Shaping an antibody against acyl carrier protein AcpXL

A methionine, greasy and flexible among acidic neighbours, marked the site on our target, the acyl carrier protein AcpXL from Gammaproteobacteria.

The target sequence was: MNHQDVVAKLIELVTPFAEGRALVINETTGITSELGLDSLKVMDLVVAVEDEFDISVPINALAEVRTVGDFASLIQKSAG

The starting antibody Fv was: VH: EVKLLESGPGLVQPSQTLSLTCTVSGFSLTRLGVSWVRQPPGKGLEWIAAIFYDGDKSYNSALKSRLSINRDTSKSQVFLKMNSLQTEDTAIYFCTRTRASGTLDYWGPGTMVTVSS VL: DIQMTQSPPSLSASLGDKVTITCQASQDVDDFLAWYQQKPGKAPRQLIRYIRYPSLGTPSRFSGSGSGRDFSFSISNVASEDIASYYCLQSYSGSTFGAGTKLEIK

Computed backbone of the complex, before any changes:
């Protein structure tokens, strides 16, 4: 799966968290800063990503993930 | 469909080395890891060792000096070796799919290992 | 090493009961706590991951809760197919199972 395919699927997974916001989601969109995800909601997203991509999400690496694009890159790296 | 299958010798003698193989299908060992868990007859579950998606290894500290876990990703196989076997090592040995968080989401049926003189 | 103290070791319930099993970790394990069901003669099955998230196919009557060192697993509306042993697992540092809880139905 290439980067843009992962970004597209990840945008689908994050869209419910953006409900009620006037926000266009793309790979530069901030996970916590713009989508407003706190630590509990981030865990909901991690679970959704693990189920969708059937991968290991290295939870310690999430500290370096700022944007949708960063998360997509982590997903690609975890998918081998 | 995700599957894991253990294979091993069944009966071994004390002081020998146990060699177990877990053959997996439906996922890549470069995406998800494998753990070994054992269960002595009538007793609870004991985690033994893991090899993660990135090749990182973790061992039960009480058993670590006797254990070695390795993999061949091209053959979809994970190997466990345990040296210096004793009768207390008699158990069903399971392999199980392991995420980076250490959760164990799919399990093999297990293989019985009996350590008897 | 992280130790897991699971209670009770055995439990007898009537159909339709709510039962609760607990695990206490010797130190904080963050979100790395899962619950497993093992029916007699079978491999274990993961029911709950990350304290409270059901695995695929887990009936809604199973739930998990807790934080830090103290965790609970509950079965509401206990059914005959719930006859099994139940185990918690921490995976924060190495991995450690609780000693297990055997559930019997009367």
């Amino acid at each position: 799966m290439n980067h843009q395919d992962v970004v597209a699927k990840l945008i689908e997974l994050v869209t419910p968290f953006a409900e009620g916001r006037a926000l266009v989601i793309n790979e530069t969109t901030g996970i916590t800063s713009e989508l407003g995800l706190d630590s509990l909601k981030v865990m909901d997203l991690v679970v959704a990503v693990e189920d969708e991509f059937d991968i290991s999400v290295p939870i310690n690496a999430l500290a370096e993930v700022r944007t949708v694009g960063d998360f997509a890159s982590l997903i690609q790296k975890s998918a081998g | 469909e995700v599957k894991l299958l253990e294979s091993g010798p069944g009966l071994v003698q004390p002081s020998q080395t146990l060699s177990l193989t877990c053959t997996v299908s439906g996922f890549s060992l470069t995406r998800l890891g494998v753990s070994w868990v054992r269960q002595p007859p009538g007793k609870g579950l004991e985690w033994i060792a893991a090899i993660f998606y990135d090749g990182d290894k973790s061992y039960n500290s009480a058993l670590k000096s006797r254990l070695s876990i390795n993999r061949d990703t091209s053959k979809s196989q994970v190997f466990l070796k345990m040296n210096s076997l004793q009768t207390e090592d008699t158990a069903i040995y399971f392999c199980t799919r392991t995420r980076a968080s250490g959760t164990l989401d799919y399990w093999g049926p297990g293989t019985m290992v009996t350590v008897s003189s | 090493d992280i130790q897991m103290t699971q209670s009770p070791p055995s439990l007898s319930a009537s159909l339709g009961d709510k039962v609760t099993i607990t695990c206490q970790a010797s130190q904080d394990v963050d979100d790395f706590l899962a619950w497993y069901q093992q029916k007699p003669g079978k491999a274990p099955r993961q029911l709950i991951r990350y304290i409270r998230y059901p695995s695929l196919g887990t009936p809604s009557r199973f739930s998990g809760s807790g934080s830090g060192r103290d965790f609970s697993f509950s079965i509401s509306n206990v059914a005959s197919e719930d006859i099994a042993s139940y185990y918690c697992l921490q995976s924060y540092s190495g991995s450690t199972f609780g000693a297990g809880t055997k559930l019997e139905i009367k």

Structures and outcomes alike were computed rather than measured, so take every effect on binding as a prediction. The prefixes H: and L: mark the antibody's heavy and light chains, each numbered sequentially, and unprefixed residues belong to the target. Each mutant was built on, and compared with, the best design so far, which I call the template.

Mutant 1. With H:Thr30Glu, the predicted complex stayed about as strong as before. This CDR-H1 threonine had only grazed Ser78, and glutamate found no steady partner, so little seemed to be at stake. The starting design remained the template.

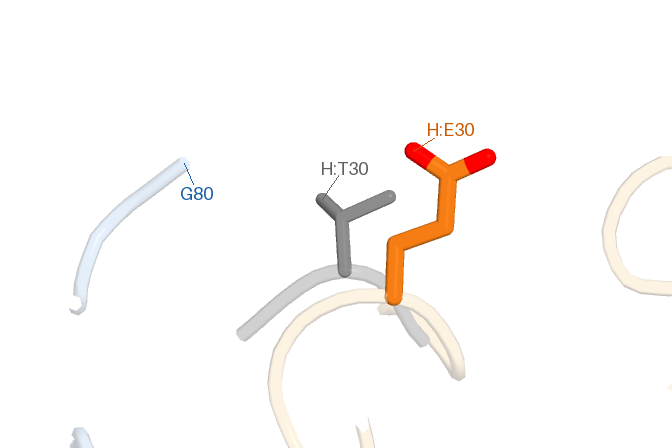
H:Thr30Glu is shown with Gly80, the old side chain in gray, the new one in orange and the target in blue. The close-ups each come from a single predicted structure, whose polar contacts are dashed; the description keeps to bonds found in a majority of the models.

Mutant 2. H:Arg99Ile was likely detrimental to binding, relative to the template. The CDR-H3 arginine had rested against Glu50, formed a salt bridge with Asp54 and hydrogen-bonded to the Ile55 backbone. The mutant could not be placed reliably, leaving open whether losing arginine or adding a branched side chain was responsible.

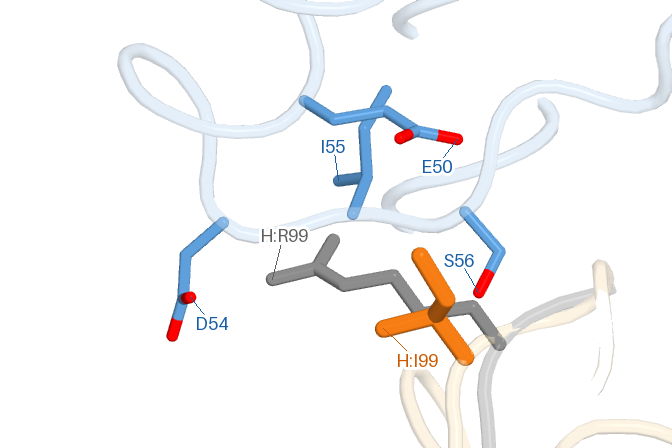
H:Arg99Ile is shown with Glu50, Asp54, Ile55 and Ser56.

Mutant 3. Swapping in L:Tyr50Arg left a weaker predicted binder. In CDR-L2, the tyrosine had covered Met43, Val47 and Glu50 while hydrogen-bonding to that glutamate. No dependable pose emerged, but arginine plausibly lacked the ring this partly nonpolar patch suited.

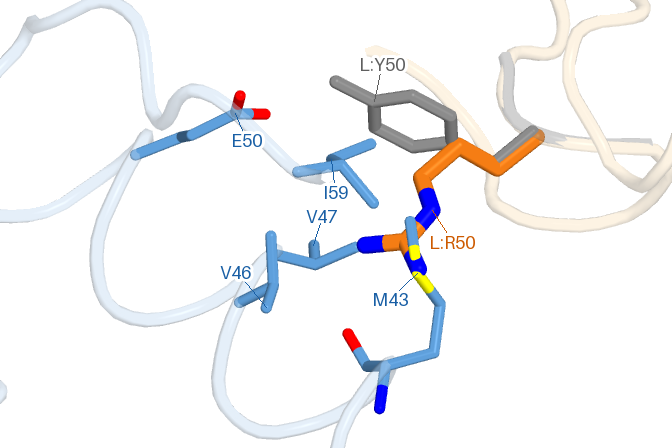
L:Tyr50Arg is overlaid on the earlier pose, with Met43, Val47 and Glu50.

Mutant 4. Note that H:Arg99Gly/L:Asp31Leu was expected to strengthen the complex greatly, and it became the template. Glycine gave up the arginine's contacts and merely brushed Ser56, while the CDR-L1 leucine settled against Met43, which aspartate had hardly reached. Elsewhere, L:Arg49 gained a salt bridge to Glu50 and L:Leu56 met Asp51, although H:Leu32 left Ile55 and H:Tyr53 left Ser56. A roomier loop and a nonpolar partner for methionine may both have helped; their shares could not be separated.

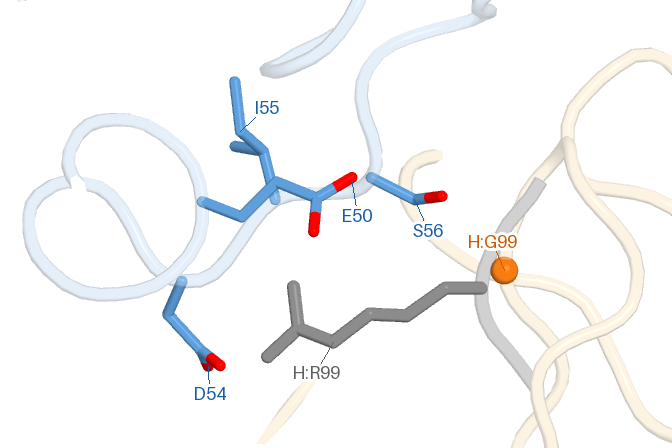
H:Arg99Gly is shown with Glu50, Asp54, Ile55 and Ser56.

Mutant 5. Owing to H:Leu32Phe, the modelled complex strengthened, and the mutation was kept. Leucine in CDR-H1 had by then leaned only on Ser56, whereas phenylalanine spanned Asp54, Ile55 and Ser56. Its broad face apparently covered this target loop better.

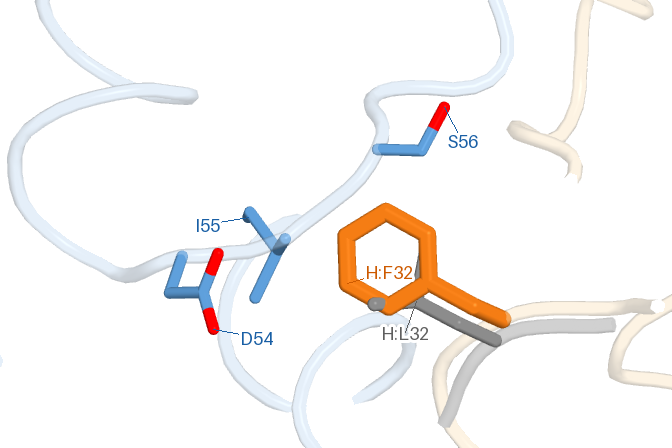
H:Leu32Phe appears with Asp54, Ile55 and Ser56.

Mutant 6. H:Arg31Ser was predicted to benefit binding, and it joined the template. The CDR-H1 arginine had lain against Ala79 and hydrogen-bonded to its backbone; serine bonded to the backbones of Ala79 and Gly80. A small polar residue perhaps fitted the target's C-terminus more easily.

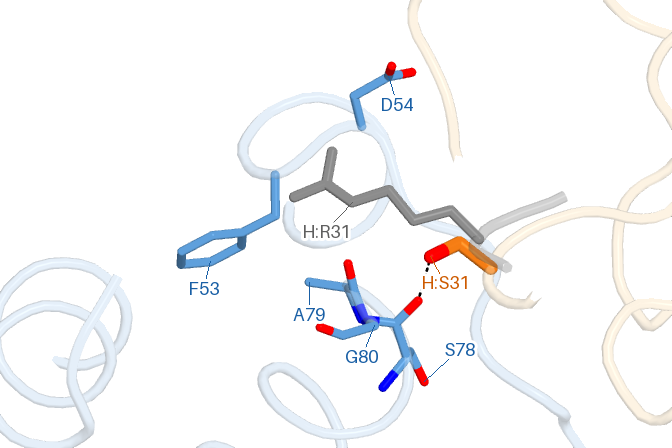
H:Arg31Ser appears with Ser78, Ala79 and Gly80.

Mutant 7. Swapping in H:Ala100Val left about as good a predicted binder, and alanine stayed. Both CDR-H3 residues touched Pro58 and hydrogen-bonded to Ser56 through their own backbone, a bond needing no particular side chain. Valine's added packing against Ser56 bought nothing evident.

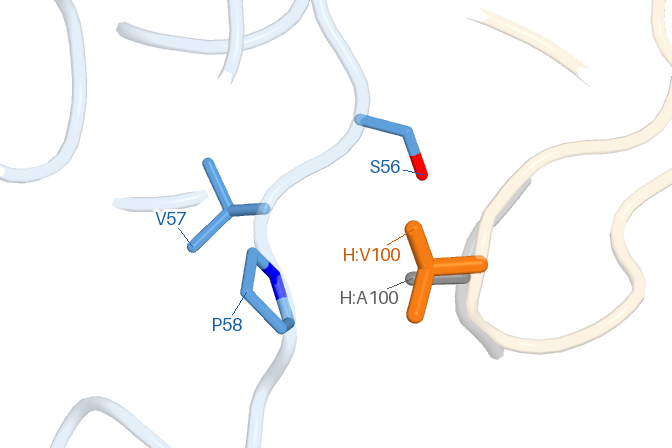
H:Ala100Val is shown with Ser56, Val57 and Pro58.

Mutant 8. L:Tyr53Arg was expected to weaken the complex greatly. The CDR-L2 tyrosine had lain across Met43, Asp44 and Val47, hydrogen-bonding to Asp44. Arginine kept the nonpolar contacts, formed a salt bridge with Asp44 and bonded to the Leu40 backbone, while L:Arg49 reached Val47. These attractive-looking contacts did not explain the loss.

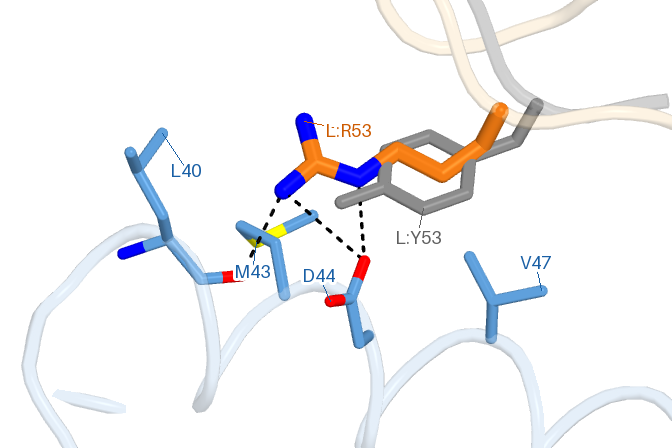
L:Tyr53Arg appears with Leu40, Met43, Asp44 and Val47.

Mutant 9. Owing to L:Phe32Arg/L:Tyr53Gly, the predicted complex weakened sharply. The pair removed a CDR-L1 ring from Ile59 and a CDR-L2 ring from Met43, Asp44 and Val47. Without a trustworthy pose, the cause remained uncertain.

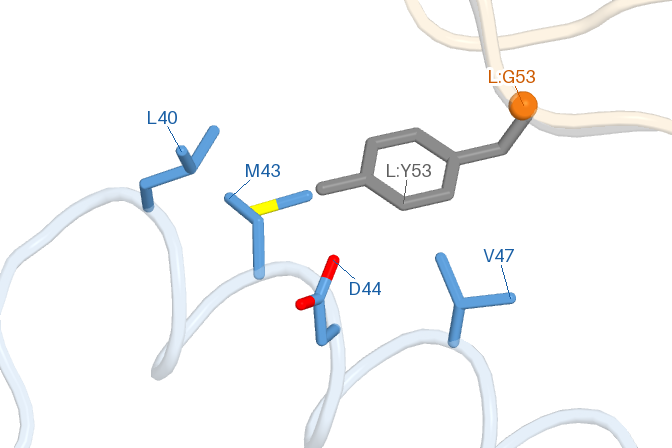
L:Tyr53Gly is overlaid on the earlier pose, with Met43, Asp44 and Val47.

Mutant 10. H:Ser31Trp/H:Phe32Tyr/H:Ser101Lys was predicted to be highly detrimental to binding. Previously, H:Ser31 had bonded to Ala79 and Gly80, H:Phe32 had covered Asp54 through Ser56, and H:Ser101 in CDR-H3 had skimmed Ser56, Val57 and Ile59. Replacing small serines may have caused crowding, but the pose was unresolved and no single mutation could be blamed.

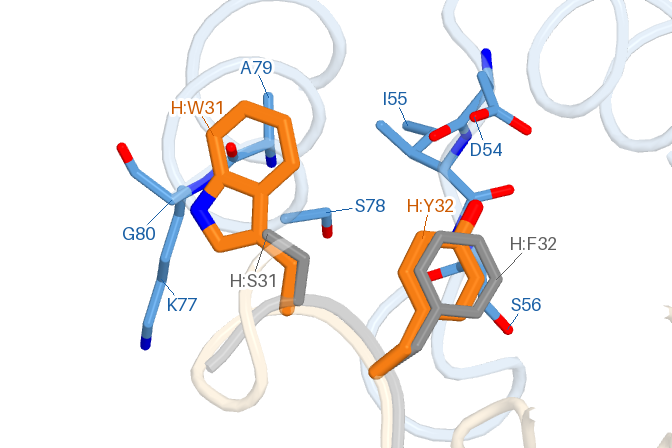
H:Ser31Trp/H:Phe32Tyr is overlaid on the earlier pose, with Asp54 through Ser56 and Lys77 through Gly80.

Mutant 11. Swapping in L:Arg49Leu/L:Leu56Val left a far weaker predicted binder, with no reliable placement. The framework arginine had paired with Glu50 and Asp51, and the CDR-L2 leucine had rested on Asp51. Removing a positive charge beside those acids was a plausible cause, though shortening the leucine could also have mattered.

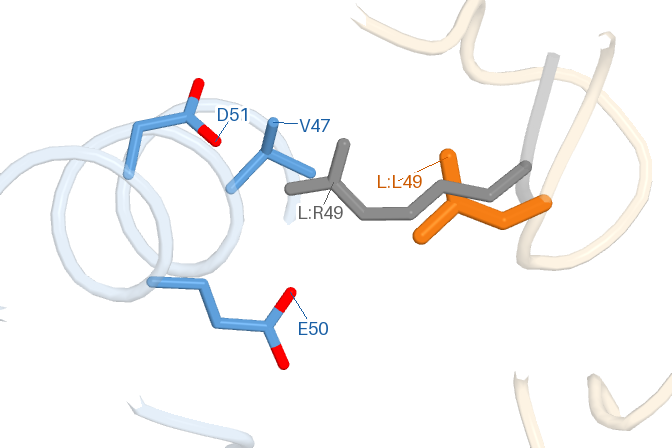
L:Arg49Leu is shown with Val47, Glu50 and Asp51.

Mutant 12. Note that H:Tyr53Leu/H:Arg97His was expected to weaken the complex severely. The CDR-H2 tyrosine had touched Pro58, and the CDR-H3 arginine had formed a salt bridge with Asp54. Neither shorter replacement held a steady contact, and either change might have been costly.

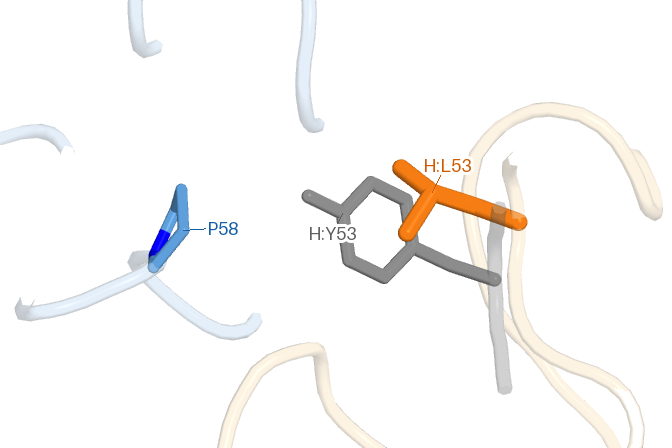
H:Tyr53Leu appears with Pro58.

Mutant 13. Owing to H:Tyr53Arg/L:Phe32Arg/L:Tyr53Gly, the modelled complex strengthened, and all three were carried forward. H:Arg53 traded Pro58 for Ser78, packing there and bonding to its backbone. L:Arg32 retained the contact with Ile59, while L:Gly53 gave up the tyrosine's contacts and only grazed Val47. H:Ser101 gained packing against Ile59 and a bond to its backbone, and L:Arg49 reached Val47. Only H:Tyr53Arg distinguished this from mutant 9, so in this background it made the difference, perhaps by reseating the antibody.

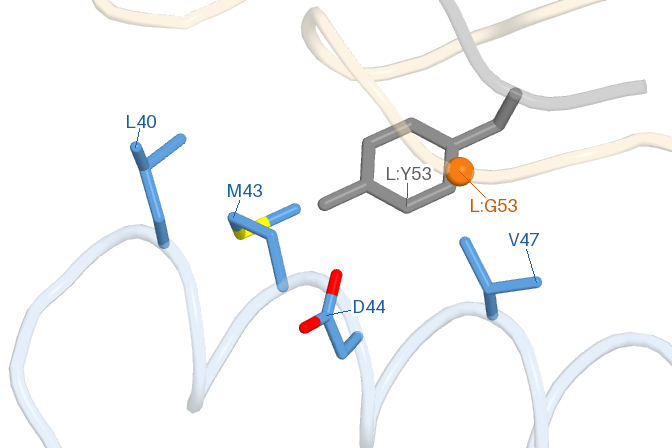
L:Tyr53Gly is shown with Leu40, Met43, Asp44 and Val47.

Mutant 14. L:Ile51Arg was likely, by prediction, very detrimental to binding. The CDR-L2 isoleucine had nestled against Leu40. The mutant's pose was uncertain, but a long, charged side chain presumably suited that nonpolar spot poorly.

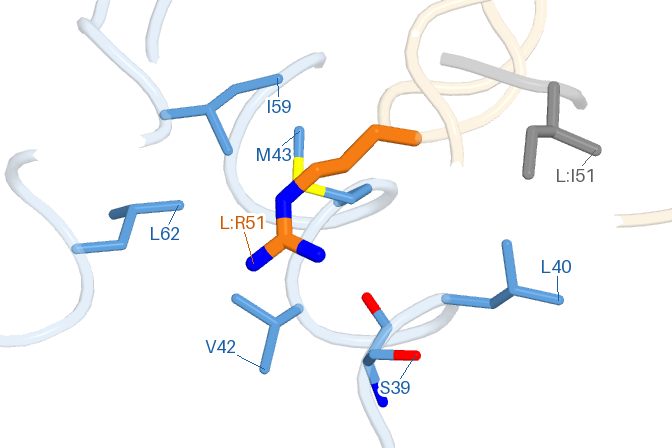
L:Ile51Arg is overlaid on the earlier pose, with Leu40, Met43 and Ile59.

Mutant 15. Swapping in H:Phe32Tyr left a roughly equal predicted binder, and phenylalanine stayed. The ring still covered Ile55 and Ser56, and a hydrogen bond to the Asp54 backbone replaced packing there. L:Tyr50 reached Val46, while H:Arg97 lost its salt bridge to Asp54. Gains and losses may have cancelled.

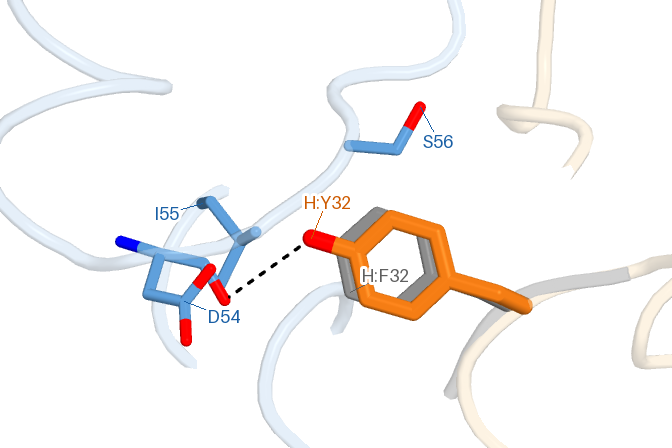
H:Phe32Tyr appears with Asp54, Ile55 and Ser56.

Mutant 16. H:Ser31Gln/L:Arg52Asp was expected to weaken the complex greatly, and gave no dependable pose. The serine by then scarcely met Ala79, whereas the CDR-L2 arginine had lain against Leu40 and paired with Asp44. Repulsion between aspartates was a reasonable suspect, although the glutamine was never tested alone.

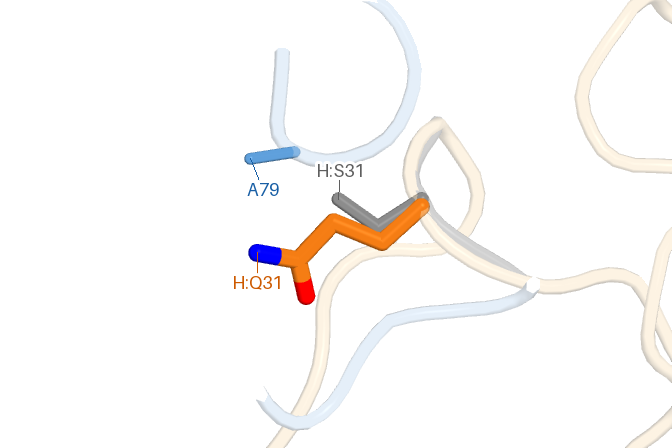
H:Ser31Gln is overlaid on the earlier pose, with Ala79.

Mutant 17. Owing to L:Tyr50His, the predicted complex weakened sharply. Tyrosine had contacted Met43, Val47, Glu50 and Ile59 and hydrogen-bonded to Glu50. Histidine, like arginine earlier, yielded no convincing pose, suggesting that this position needed tyrosine's larger nonpolar ring, its hydroxyl, or both.

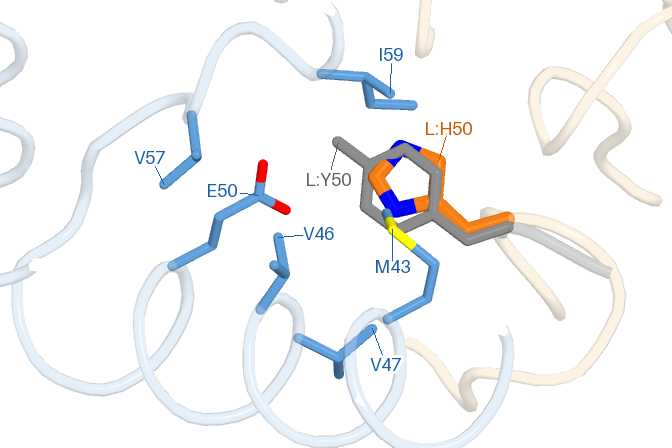
L:Tyr50His is overlaid on the earlier pose, with Met43, Val47, Glu50 and Ile59.

Mutant 18. L:Gly53Tyr was predicted to be detrimental to binding, so glycine stayed. Where glycine had skimmed Val47, tyrosine recovered its contacts with Met43, Asp44 and Val47 and bonded to the Leu40 backbone. L:Leu31 also reached Ile59, but H:Ser101 lost its hold on that residue, and the H:Arg53 hydrogen bond moved from Ser78 to Lys77. Bulk here may have shifted the heavy chain's seating.

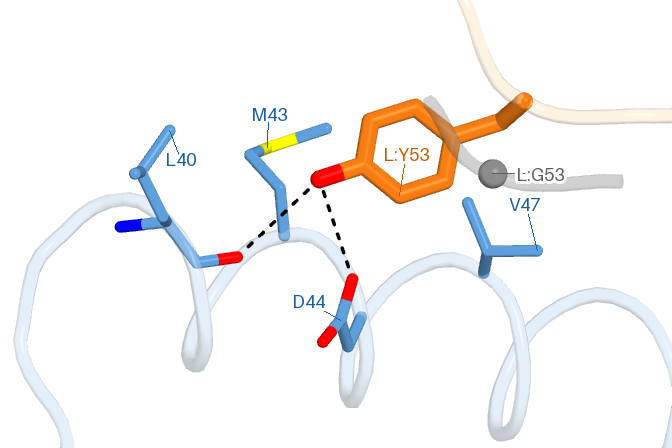
L:Gly53Tyr is shown with Leu40, Met43, Asp44 and Val47.

The best design overall was mutant 13, predicted to bind far better than the start. It carried H:Arg31Ser/H:Leu32Phe/H:Tyr53Arg/H:Arg99Gly and L:Asp31Leu/L:Phe32Arg/L:Tyr53Gly.

Its sequence was: VH: EVKLLESGPGLVQPSQTLSLTCTVSGFSLTSFGVSWVRQPPGKGLEWIAAIFRDGDKSYNSALKSRLSINRDTSKSQVFLKMNSLQTEDTAIYFCTRTGASGTLDYWGPGTMVTVSS VL: DIQMTQSPPSLSASLGDKVTITCQASQDVDLRLAWYQQKPGKAPRQLIRYIRGPSLGTPSRFSGSGSGRDFSFSISNVASEDIASYYCLQSYSGSTFGAGTKLEIK

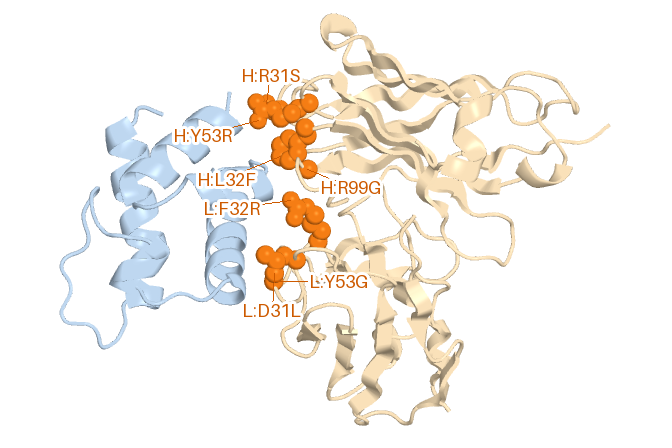
The whole final complex is shown with the target pale blue, the binder pale orange and side chains differing from the start as orange spheres.

So what did this target want? Along the helix bearing Met43, the predictions favored nonpolar cover flanked by positive charge: L:Tyr50 across Met43 and Val47, L:Ile51 on Leu40 and L:Leu31 on Met43, with L:Arg49 facing Glu50 and Asp51, and L:Arg52 facing Asp44.

Along the adjoining loop, they favored an aromatic ring such as H:Phe32, beside a CDR-H3 with small residues at H:Gly99, H:Ala100 and H:Ser101. H:Arg97 paired with Asp54, though one mutant lost that bridge at no net predicted cost. Near the C-terminus, they favored backbone-seeking polar residues, the small H:Ser31 and the long H:Arg53, the latter in company with L:Arg32 and L:Gly53.

They argued against replacing L:Tyr50, putting arginine in place of L:Ile51 or L:Tyr53, and restoring the ring at L:Gly53 in that final setting. Less certainly, since these mutations came in combinations, they disfavored stripping the arginines that faced acids or enlarging the heavy chain's interface serines. Above all, they favored side chains that fitted together across both chains over extra contacts at any one position.